User: The target is the biotin carboxyl carrier protein of acetyl-CoA carboxylase from Fructilactobacillus fructivorans: MQLNAPTNDNYQLKAPMVGILYFAPSPEKPDFKKDGNRVEKGETVCIIEAMKMVNEVKSPVSGTIVKRLVDNGSMVEYNEPVYEIKED

The starting binder is a nanobody: QVQLQESGGGLVQAGGSLRLSCAASGNIRIILAAGWYRQAPGKEREFVASIDILGSTEYADSVKGRFTISRDNAKNTVYLQMNSLKPEDTAVYYCAVHARLDGSSGRSYVYWGQGTQVTVSS

In silico complex, binder last:
């Protein structure tokens, strides 16, 4: 059964709310995280803006960012996957 | 559709204070980030201060401890409180904002003000 379908055991970090997602604290600053970066539990990895209120999204796990699953500035839904993380 | 209007500049003696304002008008949903930059005659425009969407601030070393950037999202306004002014602070000060507009398709844009003159005399 091993190679018949893609296997992805990586952690999917999901949006905790609906809103507009940004991967950087400012367009002129580096992204919080890029593909391949380390992330520690509790680190801010993106923000979600709803109704002019800004909410930090913190990683619940430590590991390595595999890829971002949504575009910067896109609307995300509750529980939409936004990062794939190879958990430690 | 978005216009930035700086105000609060002028002539002040060394050691004095000024408060600059940058009022953004138009169909702005939110200011994502804002900053103040300055340009003295014959010099390149230089970074002064910035504030990001989380409220985190950065300052050029030359102004740390003397200048404070802040923002009022309800008024779409950014401020620069300038204390202990020195002749070296003389420049045209520019506000820049990165904003998302109402009804946007997820895009945001950078807007610059026209500048306000600050002159510090000894």
């Amino acid at each position: 059964m091993q190679l018949n379908a893609p296997t992805n055991d990586n952690y999917q970090l999901k949006a905790p709310m609906v809103g507009i997602l940004y991967f950087a604290p400012s367009p002129e600053k580096p992204d919080f995280k890029k593909d391949g970066n380390r992330v520690e539990k509790g680190e801010t990895v993106c923000i979600i803006e709803a109704m002019k209120m800004v909410n930090e999204v913190k990683s619940p796990v430590s590991g390595t960012i595999v890829k971002r699953l949504v575009d910067n500035g896109s609307m995300v839904e509750y529980n939409e996957p936004v990062y794939e993380i190879k958990e430690d | 559709q978005v216009q930035l209007q700086e105000s609060g500049g002028g002539l002040v003696q060394a050691g004095g204070s000024l408060r600059l304002s940058c009022a953004a008008s138009g169909n702005i949903r939110i200011i994502l980030a804002a900053g103040w930059y300055r340009q003295a005659p014959g010099k390149e425009r230089e970074f002064v201060a910035s504030i990001d969407i989380l409220g985190s601030t950065e300052y050029a070393d030359s102004v740390k401890g003397r200048f404070t950037i802040s923002r009022d999202n309800a008024k779409n306004t950014v401020y620069l409180q300038m204390n202990s002014l020195k002749p070296e602070d003389t420049a045209v000060y520019y506000c820049a904002v990165h904003a998302r507009l109402d009804g946007s398709s997820g895009r945001s844009y950078v807007y610059w003000g026209q500048g306000t003159q600050v002159t510090v005399s000894s």

Where do they meet?

Reply: All structures and outcomes here are computed, not measured, and real binding may differ. Numbering runs sequentially along each chain.

The binder's CDR2 covers a hydrophobic patch formed by target Pro25, Phe32, Ile47 and Val54, and pairs with target Lys29. CDR1 meets target Tyr22 and Glu49, while CDR3 reaches target Ile20, Tyr22, Pro27 and Gly73.

User: In the binder, does phenylalanine in place of Leu32, with alanine in place of His98, leave binding increased, decreased or unchanged?

Reply: Decreased, as predicted. Leu32 rests on target Tyr22 and His98 on target Pro27, but the variant has no reliable placement. Either mutation could be responsible.

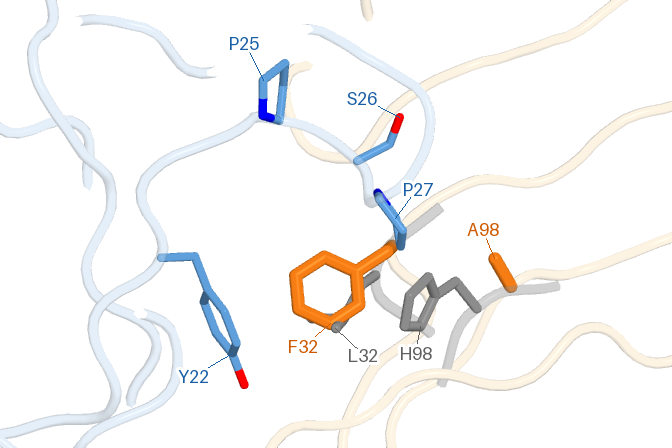
Phenylalanine and alanine replace Leu32 and His98 near target Tyr22 and Pro27, with old side chains gray, new ones orange and target residues blue. Dashes in these pictures mark polar contacts in a single prediction; the text follows the consensus of the predictions, so the two can differ.

User: Does tyrosine in place of Asp52 disrupt association?

Reply: Yes, predicted association suffers greatly. Asp52 touches target Pro25 and forms a salt bridge with target Lys29. Neutral, bulky tyrosine cannot supply that charge pairing, which may be why no clear pose emerges.

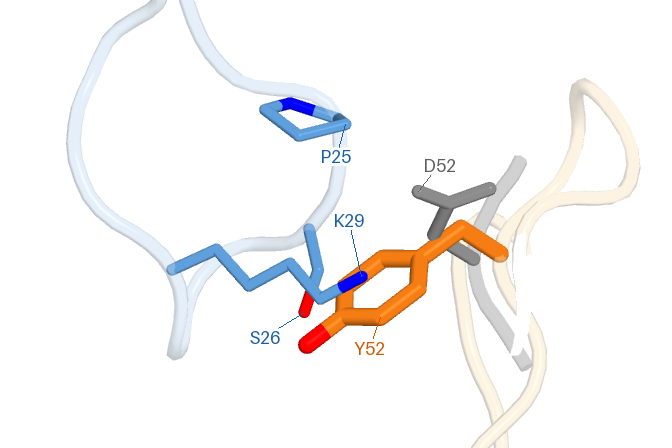
Tyrosine replaces Asp52, overlaid on the earlier pose near target Pro25 and Lys29.

User: Could phenylalanine in place of Leu54 weaken the interaction?

Reply: Yes, it is predicted to weaken it sharply. Leu54 fits against target Phe32, Ile47 and Glu56. The variant's position is uncertain; a rigid ring may be too large here.

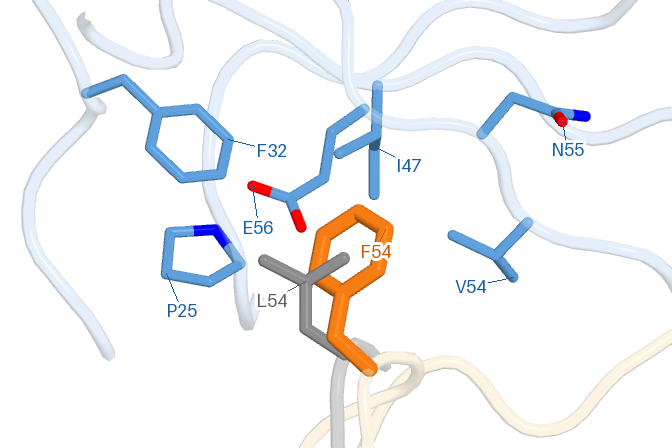
Phenylalanine replaces Leu54, overlaid on the earlier pose near target Phe32, Ile47 and Glu56.

User: How do tyrosine in place of Leu54 and glycine in place of Arg100 affect the thermodynamic favorability of binding?

Reply: Predicted favorability drops steeply, and the pose is unresolved. Another ring enters position 54, while glycine removes the side chain that lies on target Ile20 and Tyr22 and hydrogen-bonds to target Gly73's backbone. Both could hurt.

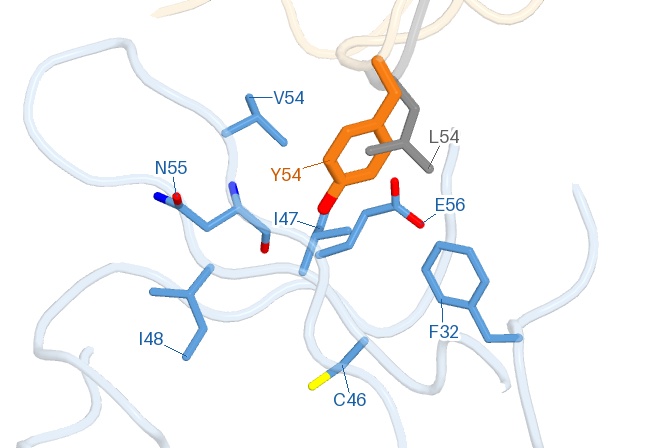
Tyrosine replaces Leu54, overlaid on the earlier pose near target Phe32, Ile47 and Glu56.

User: What would you anticipate from tyrosine in place of Asp52 and lysine in place of Leu54?

Reply: A decline in predicted binding, without a dependable pose. Target Lys29 loses its acidic partner, and a charge replaces the leucine against target Ile47. The contacts don't explain why this fares less badly than Tyr52 alone.

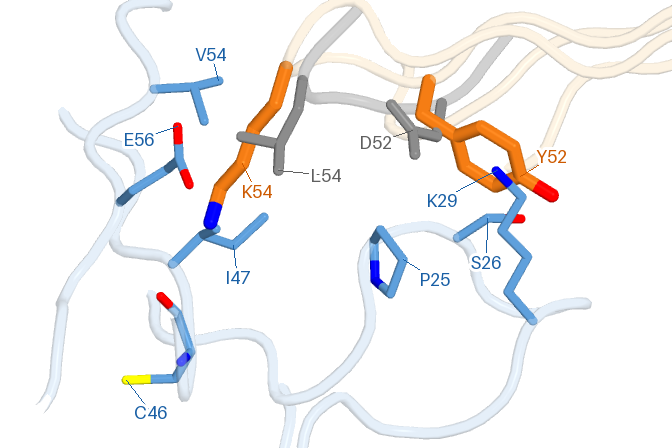
Tyrosine and lysine replace Asp52 and Leu54, overlaid on the earlier pose near target Lys29, Ile47 and Glu56.

User: If I skip alanine in place of Leu54, would I miss a better binder?

Reply: No, predicted binding falls heavily, and the variant cannot be placed reliably. Alanine is probably too short to cover target Phe32 and Ile47 as leucine does. The starting design remains the current lead.

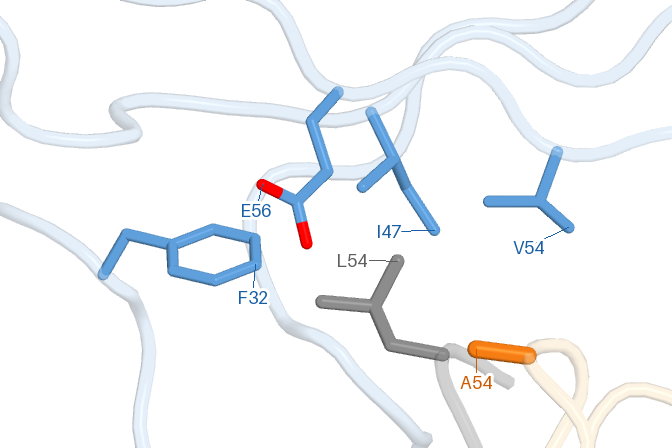
Alanine replaces Leu54 near target Phe32, Ile47 and Glu56.

User: How would you classify the effect of phenylalanine in place of His98?

Reply: Predicted binding increases, making this the current lead. Histidine contacts target Pro27; phenylalanine also reaches target Glu28, and its nonpolar face plausibly suits proline. Elsewhere, binder Ile28 gains a backbone hydrogen bond to target Lys52 and binder Arg29 meets target Ile20, though binder Arg100 stops packing against target Tyr22.

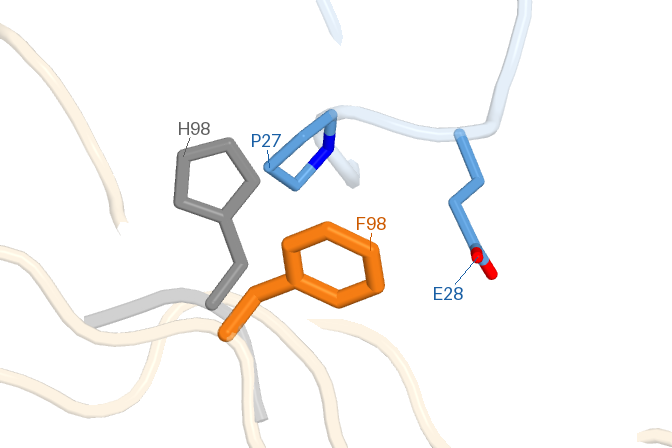
Phenylalanine replaces His98 beside target Pro27 and Glu28.

User: Do threonine in place of Ile30 and serine in place of Asp52 disrupt association?

Reply: Yes, severely, according to the prediction, which settles on no clear arrangement. Ile30 lies against target Glu49 and Lys52. Threonine offers less nonpolar surface, and serine cannot form the salt bridge to target Lys29, so either may contribute.

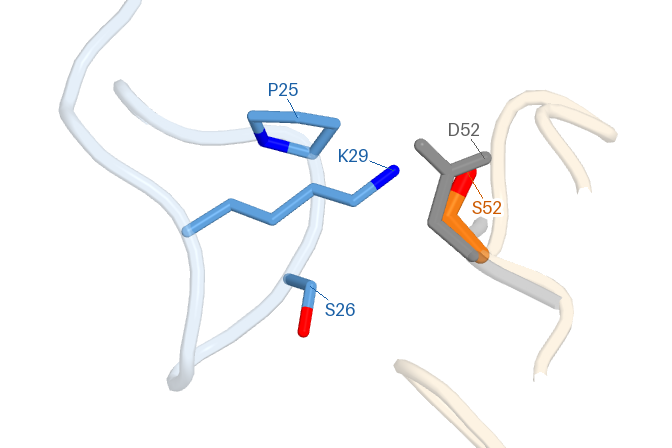
Serine replaces Asp52, overlaid on the earlier pose near target Pro25 and Lys29.

User: Could threonine in place of Arg29 and tyrosine in place of Arg100 weaken the interaction?

Reply: Yes, weaker binding is expected. Thr29 loses the salt bridge to target Glu49 and only grazes target Tyr22 and Lys52. Tyr100 leans on target Tyr22 and hydrogen-bonds to target Asn72, but gives up arginine's bonds to target Tyr22 and Gly73. The new contacts apparently don't compensate.

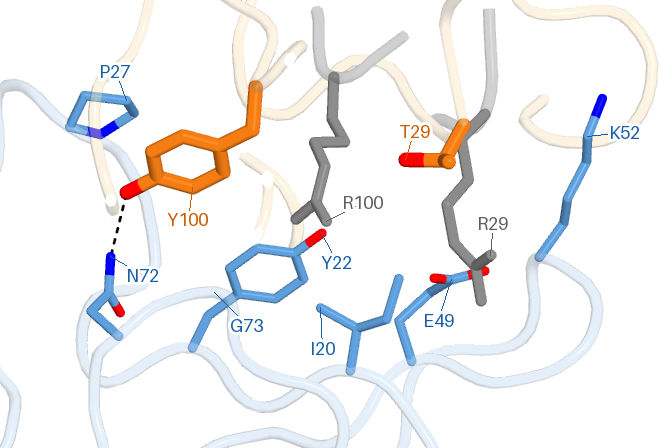
Threonine and tyrosine replace Arg29 and Arg100 near target Tyr22, Glu49 and Asn72.

User: How does binding favorability respond to tryptophan in place of Phe98 and tyrosine in place of Ser108?

Reply: It is predicted to go down. Trp98 keeps phenylalanine's partners. Where Ser108 brushes target Pro27, Tyr108 engages target Tyr22, Pro27 and Asn72. However, binder Arg29 cedes target Glu49 to binder Arg100 and sits near the similarly charged target Lys52, a possible repulsion.

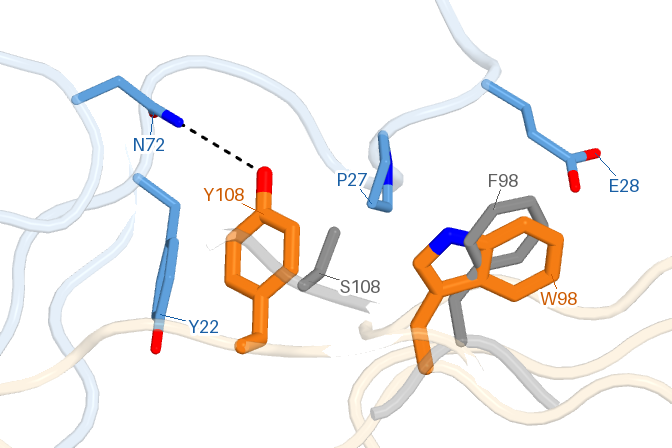
Tryptophan and tyrosine replace Phe98 and Ser108 near target Tyr22, Pro27 and Glu28.

User: What would you anticipate from tyrosine in place of Ser108 alone?

Reply: A large decline in predicted binding. Tyrosine turns serine's glancing contact into packing against target Tyr22 and Pro27, but binder Ile28 and Arg29 lose their backbone hydrogen bonds to target Lys52. Bulk here may shift CDR1.

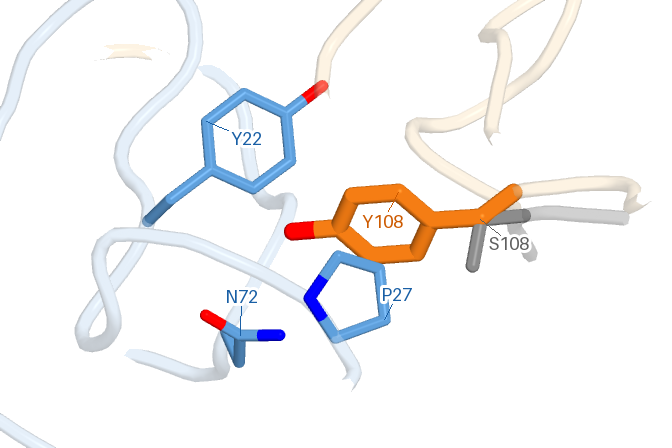
Tyrosine replaces Ser108 near target Tyr22 and Pro27.

User: If I skip aspartate in place of Phe98 with serine in place of Gly103, would I miss a better binder?

Reply: Yes, it is predicted to bind better and becomes the current lead. Asp98 retains contact with target Pro27 but not target Glu28, while binder position 103 has no steady partner before or after. These contacts don't explain the gain, and neither mutation can be credited alone.

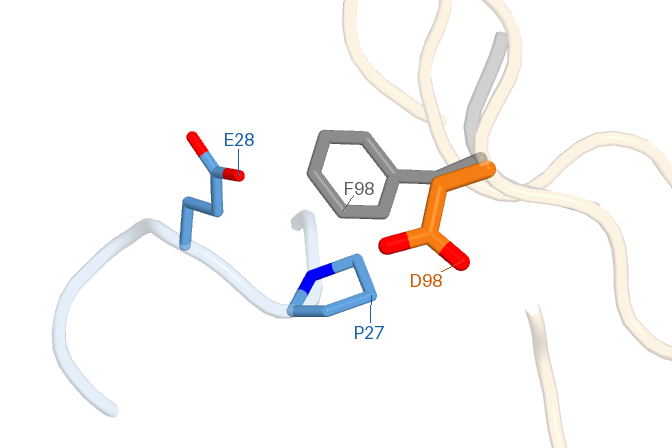
Aspartate replaces Phe98 near target Pro27 and Glu28.

User: How would you classify tyrosine in place of Ile30 with asparagine in place of Ser56?

Reply: Predicted binding is greatly decreased, with no trustworthy pose. Ile30 sits against target Glu49 and Lys52, whereas Ser56 only skims target Lys29. Crowding by tyrosine is plausible, but asparagine may contribute.

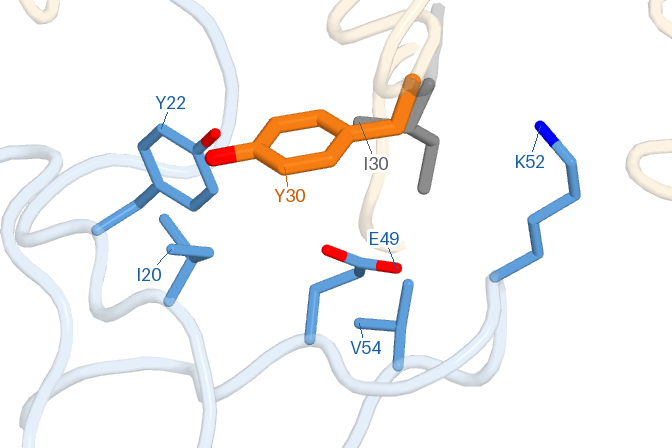
Tyrosine replaces Ile30, overlaid on the earlier pose near target Glu49 and Lys52.

User: Does leucine in place of Ile30 disrupt association?

Reply: No, predicted association is promoted, and this becomes the current lead. Leucine stays against target Glu49 but leaves target Lys52, and binder Asp52 loses packing against target Lys29 while keeping the salt bridge. Leucine's branching may fit better, though the contacts show no clear reason.

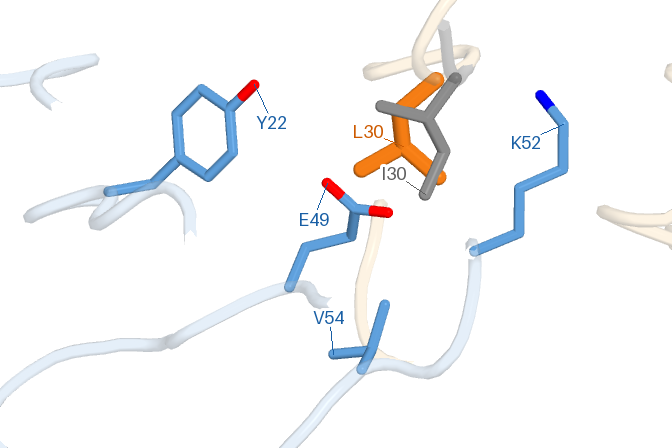
Leucine replaces Ile30 near target Glu49, Lys52 and Val54.

User: Could serine in place of both Asp52 and Arg100 weaken the interaction?

Reply: Yes, much weaker binding is expected, and the placement becomes uncertain. Serine lacks aspartate's charge for target Lys29 and probably arginine's reach for hydrogen bonds to target Tyr22 and Gly73.

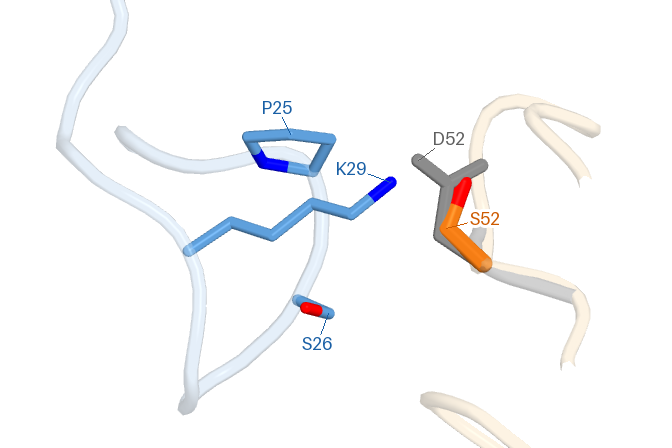
Serine replaces Asp52, overlaid on the earlier pose near target Pro25 and Lys29.

User: How is binding favorability affected by isoleucine in place of Leu32 and serine in place of Leu54?

Reply: Computed favorability falls sharply, leaving no convincing pose. Leu32 contacts target Tyr22 and Pro27, where different branching could fit poorly. Small, polar serine probably cannot replace Leu54 against target Pro25, Phe32 and Ile47.

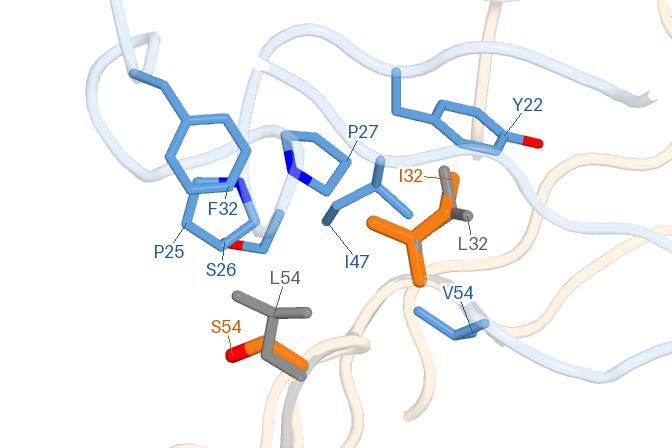
Isoleucine and serine replace Leu32 and Leu54, overlaid on the earlier pose near target Tyr22, Phe32 and Ile47.

User: What would you anticipate from methionine in place of Ile53 and valine in place of Leu54?

Reply: An improvement in predicted binding, so both join the current lead. Met53 keeps isoleucine's contacts with target Tyr22, Pro25, Ile47 and Val54, including the backbone hydrogen bond to Pro25. The binder's new valine retains target Ile47 and Glu56 but releases target Pro25 and Phe32, and binder framework residue Asn73 now rests on target Lys52. Flexible methionine beside a smaller neighbor may seat the loop better, but their effects cannot be separated.

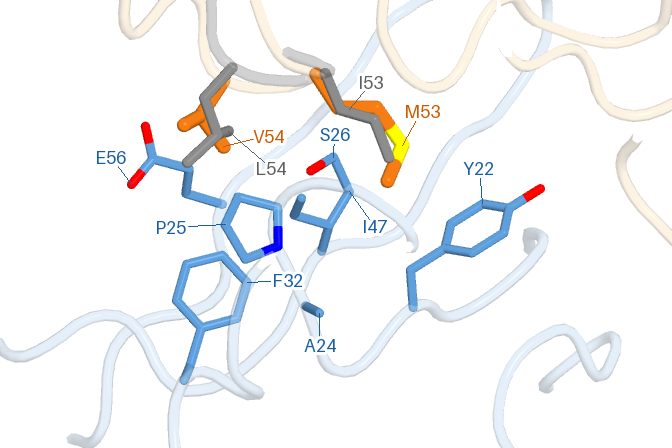
Methionine and valine replace Ile53 and Leu54 near target Tyr22, Pro25, Ile47 and Glu56.

User: Which design is best overall?

Reply: The one carrying Leu30, Met53, Val54, Asp98 and Ser103, with a confidently modelled interface and far better predicted binding than the start: QVQLQESGGGLVQAGGSLRLSCAASGNIRLILAAGWYRQAPGKEREFVASIDMVGSTEYADSVKGRFTISRDNAKNTVYLQMNSLKPEDTAVYYCAVDARLDSSSGRSYVYWGQGTQVTVSS

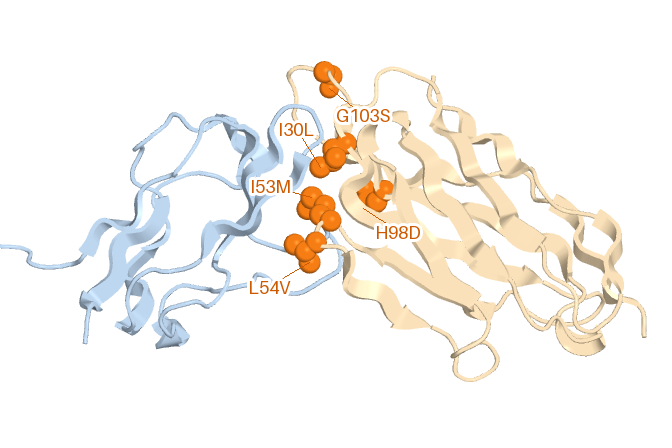
The final complex shows the target in pale blue, the binder in pale orange and the changed side chains as orange spheres.

User: What does this target want from a binder?

Reply: The predictions favor a nonpolar center flanked by charge pairs. Binder Met53 and Val54 cover the patch around target Ile47, while binder Leu30 meets target Glu49 and Val54, and binder Leu32 meets target Tyr22 and Pro27. Around them, binder Asp52 pairs with target Lys29, binder Arg29 pairs with target Glu49, and binder Arg100 hydrogen-bonds to target Tyr22 and Gly73, although neither arginine is tested alone. Binder position 98 accepts phenylalanine or, alongside Ser103, aspartate.

They disfavor replacing binder Asp52, putting aromatic, tiny or polar side chains at binder position 54, and placing tyrosine at 108. Extra contacts appear to be a poor trade when they cost CDR1 its backbone hydrogen bonds to target Lys52.